Interviewer: What is the target?

Designer: A secreted protein from Halobacteria, or possibly one domain of it. The binder is an antibody Fv. All structures and binding effects here are inferred by computation, not observed.

Interviewer: The target sequence is: MKRRNVLRVIGSTVAASLAGCTDASNSNAQSGSGVNIKTTKSVLEKYQSSQKALDDGYQNLDVCIDKLGKPFVNPEFTELSYDQPQVLFYQKTTSGELELAGAEWFVPAESTDEPPELFGEEDRMTLKGPMEGHYPDQPRHYGLHGWLFSENPNGQFAKFNPNITC

The starting design is: VH: QVQLVQSGAEVKKPGASVKVSCKASGYTSSSAVIHWVRQAPGQGLEWMGEIILYFYATNYNEKFNTRVTMTRDTSTSTVYMELSSLRSEDTAVYYCVLRDLRTQDIEVIYWGQGTTVTVSS VL: DIQLTQSPSFLSASVGDRVTITCSASTSIESIEWYQQKPGKAPKLLIYTTSKLQSGVPSRFSGSGSGTEFTLTISSLQPEDFATYYCHQRDYKPRTFGQGTKLEIK

What does the site look like?

Designer: It combines a hydrophobic patch, including Leu61, Val63, Ile65, Val73 and Val87, with polar neighbours such as Gln59, Asp62, Lys92 and His134. Numbering runs sequentially along each chain, without an antibody scheme. Binder residues always carry "heavy" or "light"; the rest belong to the target.

Interviewer: Round one tries heavy Ser31Ala/light Asp91Met. What happens?

Designer: It scores far below the starting design, which remains the incumbent, our best so far. Heavy Ser31 in CDR-H1 hydrogen-bonds to Gln59, and light Asp91 in CDR-L3 makes a backbone hydrogen bond to Lys92. Both replacements remove polar side chains, but the variant has no reliable placement, so the cause is unclear.

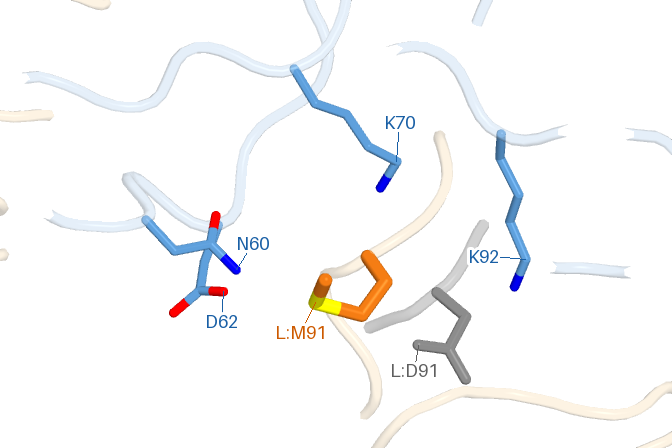
Light Asp91Met near target Asp62 and Lys92, with the old side chain gray, the new one orange and target residues blue. Dashes in these pictures mark polar contacts in a single prediction; the text goes by what most predictions agree on, which may be fewer bonds.

Interviewer: What about heavy Ile52Val/Asn59Met/Arg102Gln?

Designer: That is predicted to bind far worse. In CDR-H2, the shorter heavy Val52 keeps Ile65 but loses Val63. Heavy Met59 rests against Cys64 and Ile65, giving up the asparagine's hydrogen bond to the Cys64 backbone. Heavy 102 only grazes Gln59 either way. The binder shifts and sheds other contacts, perhaps because that bond helps position it.

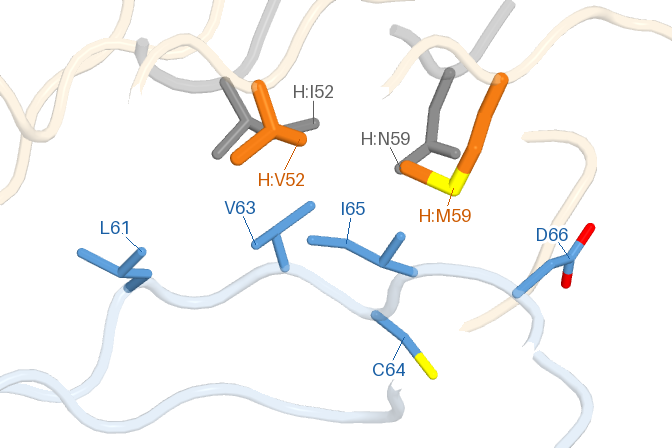
Heavy Asn59Met/Ile52Val beside target Val63, Cys64 and Ile65.

Interviewer: And heavy Tyr56Asp/Asp105Gln?

Designer: It scores above the incumbent and replaces it. Heavy Tyr56 lies against His134, which the small aspartate only brushes, while heavy 105 in CDR-H3 has no lasting contact before or after. Elsewhere, light Arg90 packs against Asp62 and light Arg95 gains a salt bridge to it. The benefit may be indirect.

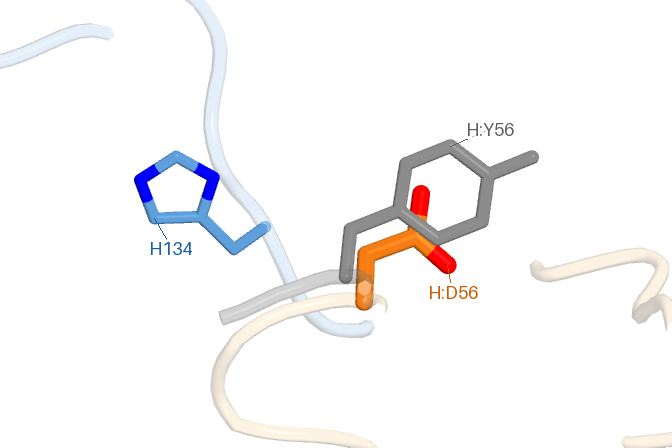
Heavy Tyr56Asp beside target His134.

Interviewer: How does heavy Leu101His/Thr103Gly fare?

Designer: It is predicted to bind better, and both changes carry forward. Heavy His101 keeps the leucine's contact with Asn60 but not Asp62, and heavy Gly103 newly skims Gln59. Heavy Gln104 gains a hydrogen bond to Asp55, though the previous round's extra Asp62 contacts disappear. Glycine's flexibility may let CDR-H3 settle, but neither change is tested alone.

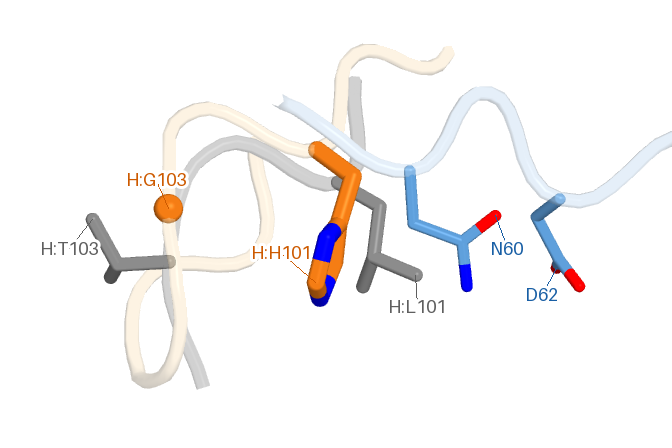
Heavy Leu101His/Thr103Gly with target Asn60 and Asp62.

Interviewer: What comes of heavy Ser30Lys/Ser31Leu/Thr58Ile?

Designer: This scores above the incumbent, so all three are kept. Heavy Ser30 simply touches Tyr135; lysine also hydrogen-bonds to it and reaches Pro75. Heavy Leu31 trades the serine's hydrogen bond for packing against Gln59, Leu61, Val73 and Pro75. Heavy 58 stays off the target. Heavy Phe55 gains Val73, and light Lys93 bonds to the Cys64 backbone. Fuller burial of hydrophobic surface plausibly helps.

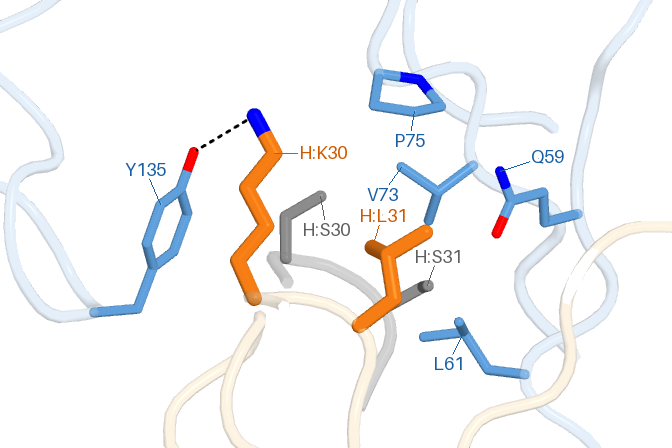
Heavy Ser31Leu/Ser30Lys among target Gln59, Leu61, Val73, Pro75 and Tyr135.

Interviewer: Next is heavy Tyr54Phe/Asp56Asn/Arg102Gln.

Designer: It scores about level, and the incumbent stays. Heavy Tyr54 sits against Val73, Val87 and Tyr135; phenylalanine exchanges Val87 for Phe106, so the hydroxyl looks dispensable. Heavy 56 touches His134 with or without its charge, and heavy 102 remains peripheral.

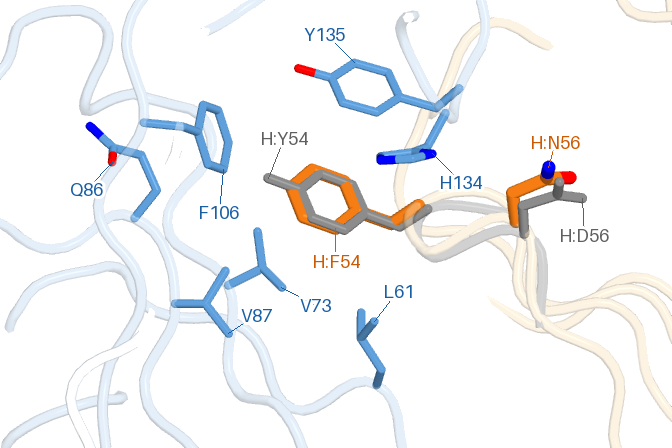
Heavy Tyr54Phe/Asp56Asn near target Val73, Val87, Phe106, His134 and Tyr135.

Interviewer: What of heavy Asn59Lys/light Arg90Ile/Asp91Tyr?

Designer: The prediction is far worse binding. Heavy Lys59 finds a salt bridge with Asp66 but loses the Cys64 backbone bond, as does light Lys93. Light Tyr91 keeps the backbone bond to Lys92. Light Ile90 touches Asp62 but cannot pair with its charge as arginine does, and heavy Glu107 now lies close to that acid. Lost bonds and repulsion may both contribute.

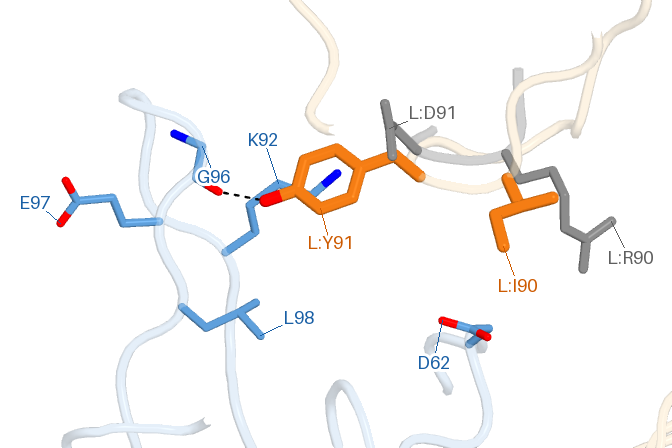
Light Asp91Tyr/Arg90Ile near target Asp62 and Lys92.

Interviewer: And heavy Ile52Val/Tyr54Glu/Arg102Gly?

Designer: It scores below the incumbent. Heavy Val52 holds both Val63 and Ile65 this time, and heavy Gly102 loses only a faint contact. Heavy Glu54 abandons the ring's packing and merely skirts Phe106, His134, Tyr135 and Gln138. An acid probably suits this largely hydrophobic spot poorly.

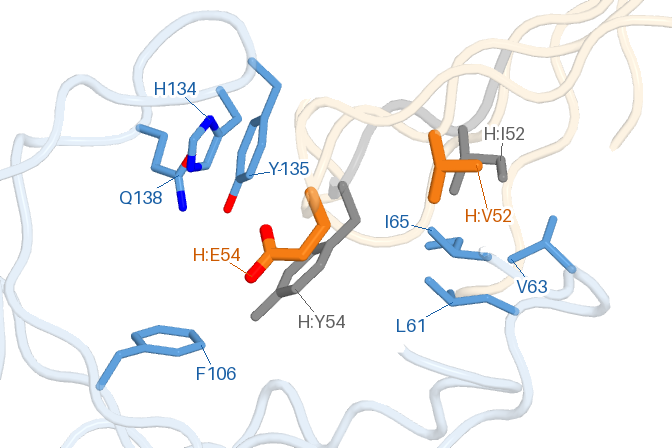
Heavy Tyr54Glu/Ile52Val with target Val63, Ile65, Phe106 and Tyr135.

Interviewer: Where does heavy Tyr54Phe/His101Phe/light Asp91Glu land?

Designer: Roughly even with the incumbent, so it is not adopted. Heavy Phe54 retains the tyrosine's partners, adding Phe106 and a backbone bond to His134. Heavy 101 moves from Asp62, its partner in the incumbent, to Leu61. Light Glu91 swaps the backbone bond with Lys92 for a salt bridge. Lost packing on Pro75 and Leu54 may offset these gains.

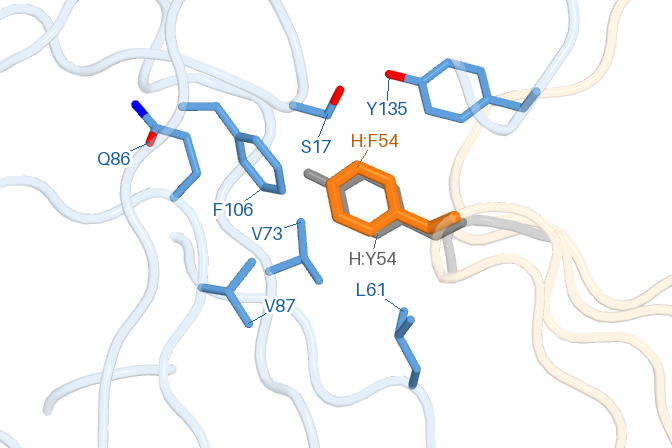
Heavy Tyr54Phe among target Val73, Val87, Phe106 and Tyr135.

Interviewer: What does heavy Tyr54Arg/Arg102Lys do?

Designer: Predicted binding is about unchanged, and the incumbent stands. Heavy Arg54 gives up the ring's contacts but lies against Phe106 and forms a salt bridge with Glu104. That nearby acid could explain why arginine appears better tolerated than glutamate. Heavy Lys102 still hardly meets Gln59.

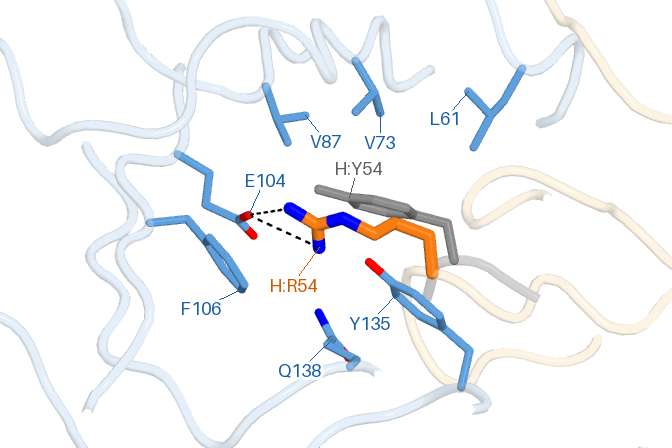
Heavy Tyr54Arg near target Glu104 and Phe106.

Interviewer: Then heavy Ile52Tyr/light Lys93Leu?

Designer: That scores far below the incumbent. Heavy Tyr52 still meets Val63 and Ile65, while light Leu93 touches Cys166 instead of bonding to the Cys64 backbone. The binder moves: heavy Asp56 gains a salt bridge with Lys159, but CDR-H1 loses packing on Gln59, Val73 and Pro75. The bulky ring, the missing bond or both could be responsible.

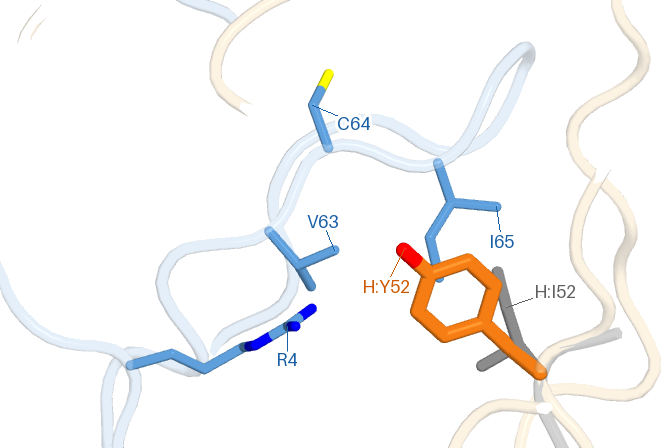
Heavy Ile52Tyr near target Val63, Cys64 and Ile65, with the old binder laid onto the new pose.

Interviewer: How about heavy Leu53Asp/Phe55Ile/His101Asn?

Designer: It is predicted to bind worse. Heavy 53 goes from marginal contact to packing on Tyr135 and a backbone bond with His134, while heavy Asn101 loosens from Asp62. Heavy Phe55 spans Leu61, Ile65, Pro71, Val73, Val87 and Phe89, whereas isoleucine reaches only Pro71 and Val87. An underfilled pocket is a likely cost.

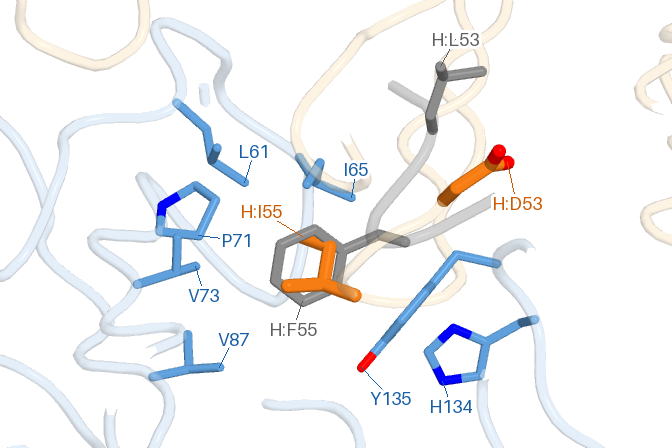
Heavy Phe55Ile/Leu53Asp with target Pro71, Val87, His134 and Tyr135.

Interviewer: And heavy Lys30Ile/Ala57Trp/light Arg90Asn?

Designer: The variant scores far below the incumbent. Heavy Ile30 still touches Tyr135 but loses the hydrogen bond and Pro75. Heavy Trp57 adds much bulk with only the alanine's partner, Ile65, and light Asn90 cannot keep the salt bridge to Asp62. The pose shifts, and any of the three could contribute.

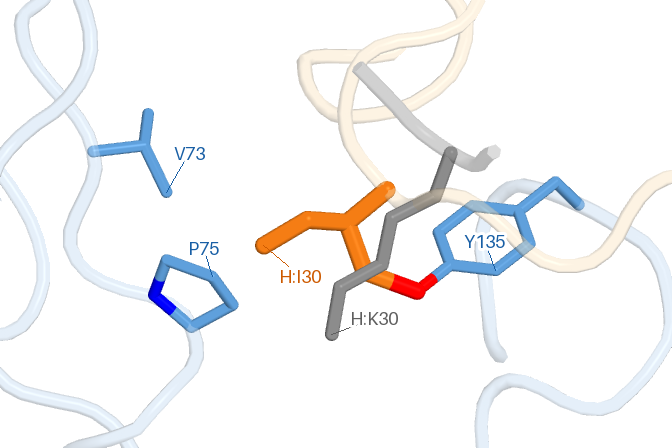
Heavy Lys30Ile near target Val73, Pro75 and Tyr135.

Interviewer: What happens with heavy Tyr54Phe/Asn59Ile/His101Ser?

Designer: Binding is predicted to be worse. Heavy Phe54 exchanges Tyr135 for Phe106, heavy Ser101 leaves Asp62, and heavy Ile59 cannot make the side-chain bond to Cys64. Since heavy Tyr54Phe appears in level-scoring variants, suspicion falls on the other two.

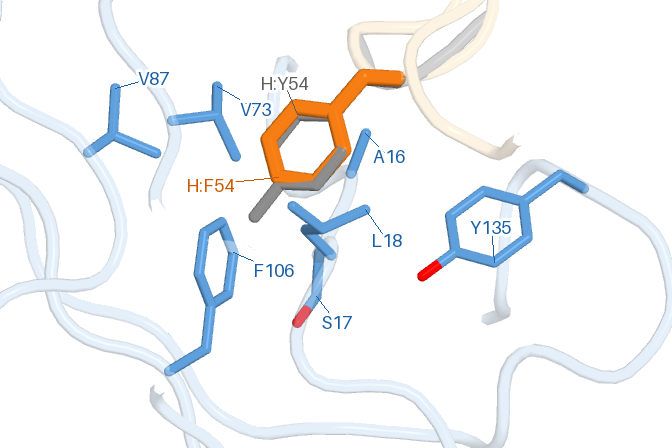
Heavy Tyr54Phe near target Val73, Val87, Phe106 and Tyr135, with the old binder laid onto the new pose.

Interviewer: What about heavy Phe55Tyr/Ala57Ser/light Arg95Lys?

Designer: It scores much the same and is not kept. Heavy Tyr55 retains Ile65 and Pro71, trading its other packing for Leu68 and a hydrogen bond to Glu104, which may compensate. Heavy Ser57 eases away from Ile65, and light Lys95 preserves the arginine's bond to the Asp62 backbone.

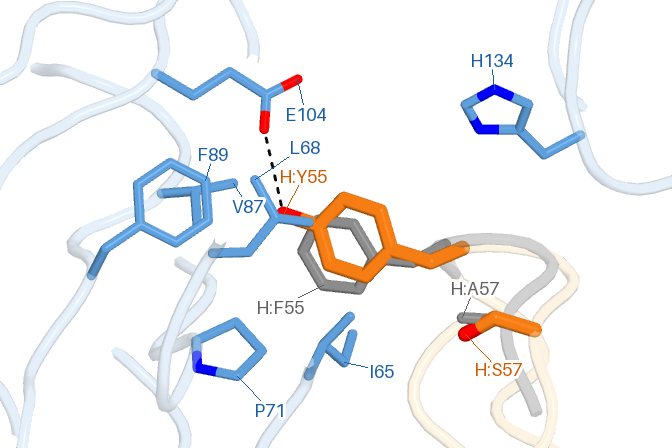
Heavy Phe55Tyr/Ala57Ser among target Ile65, Leu68, Pro71 and Glu104.

Interviewer: How does heavy Leu31Pro/light Arg90Leu compare?

Designer: It scores below the incumbent. Heavy Pro31 keeps Val73 and Pro75 but no longer reaches Gln59 or Leu61. Light Leu90 forfeits the Asp62 salt bridge, and light Asp91 loses its bond to Lys92. Both reduced packing and lost charge pairing could matter.

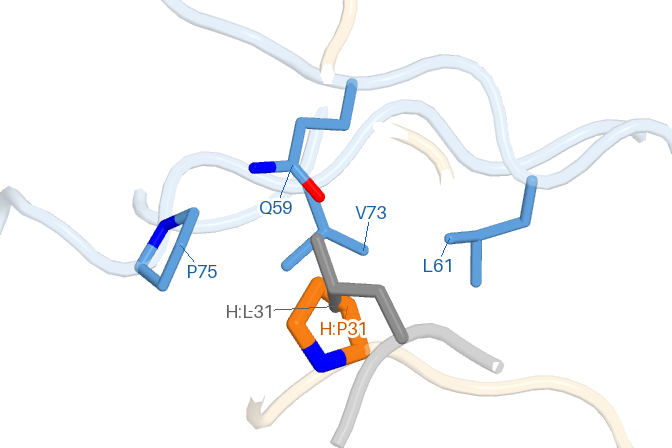
Heavy Leu31Pro with target Gln59, Leu61, Val73 and Pro75.

Interviewer: And heavy Tyr54Phe/Phe55Asn?

Designer: It is predicted to bind far worse. No dependable pose emerges, so new contacts cannot be read. With heavy Tyr54Phe tolerated elsewhere, the likelier cause is a small polar asparagine replacing the ring that fills the hydrophobic pocket.

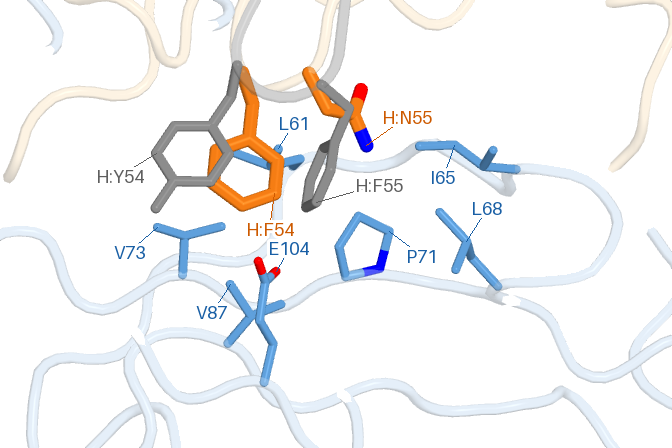
Heavy Phe55Asn/Tyr54Phe near target Leu61, Ile65, Pro71, Val73 and Val87, with the variant laid onto the earlier design's pose.

Interviewer: Which design is best overall?

Designer: The incumbent from round five, carrying heavy Ser30Lys/Ser31Leu/Tyr56Asp/Thr58Ile/Leu101His/Thr103Gly/Asp105Gln. It scores far above the start, with a confidently modelled interface.

Its sequence is: VH: QVQLVQSGAEVKKPGASVKVSCKASGYTSKLAVIHWVRQAPGQGLEWMGEIILYFDAINYNEKFNTRVTMTRDTSTSTVYMELSSLRSEDTAVYYCVLRDHRGQQIEVIYWGQGTTVTVSS VL: DIQLTQSPSFLSASVGDRVTITCSASTSIESIEWYQQKPGKAPKLLIYTTSKLQSGVPSRFSGSGSGTEFTLTISSLQPEDFATYYCHQRDYKPRTFGQGTKLEIK

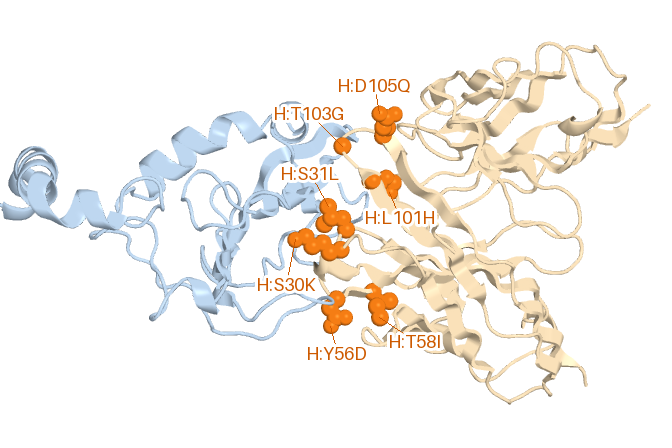
The whole final complex, with the target pale blue, the binder pale orange and side chains that differ from the start as orange spheres.

Interviewer: What does this target want from a binder?

Designer: The predictions favor covering its hydrophobic patch with an aromatic ring at heavy 55, leucine at heavy 31 and isoleucine at heavy 52. Heavy 54 accepts tyrosine, phenylalanine or an arginine that reaches Glu104, and lysine at heavy 30 suits Pro75 and Tyr135.

Around that core, they favor heavy Asn59 and light Lys93 bonding to the Cys64 backbone, light Arg90 pairing with Asp62, and arginine or lysine at light 95. Every variant replacing heavy Asn59 or light Arg90 scores below its incumbent. Heavy 56 and 102 look more forgiving.

Changes always come in groups, so individual roles remain inferences. Still, the predictions argue against a smaller side chain at heavy 55, an acid at heavy 54, large rings at heavy 52 or 57, and trading those polar anchors for hydrophobic contact.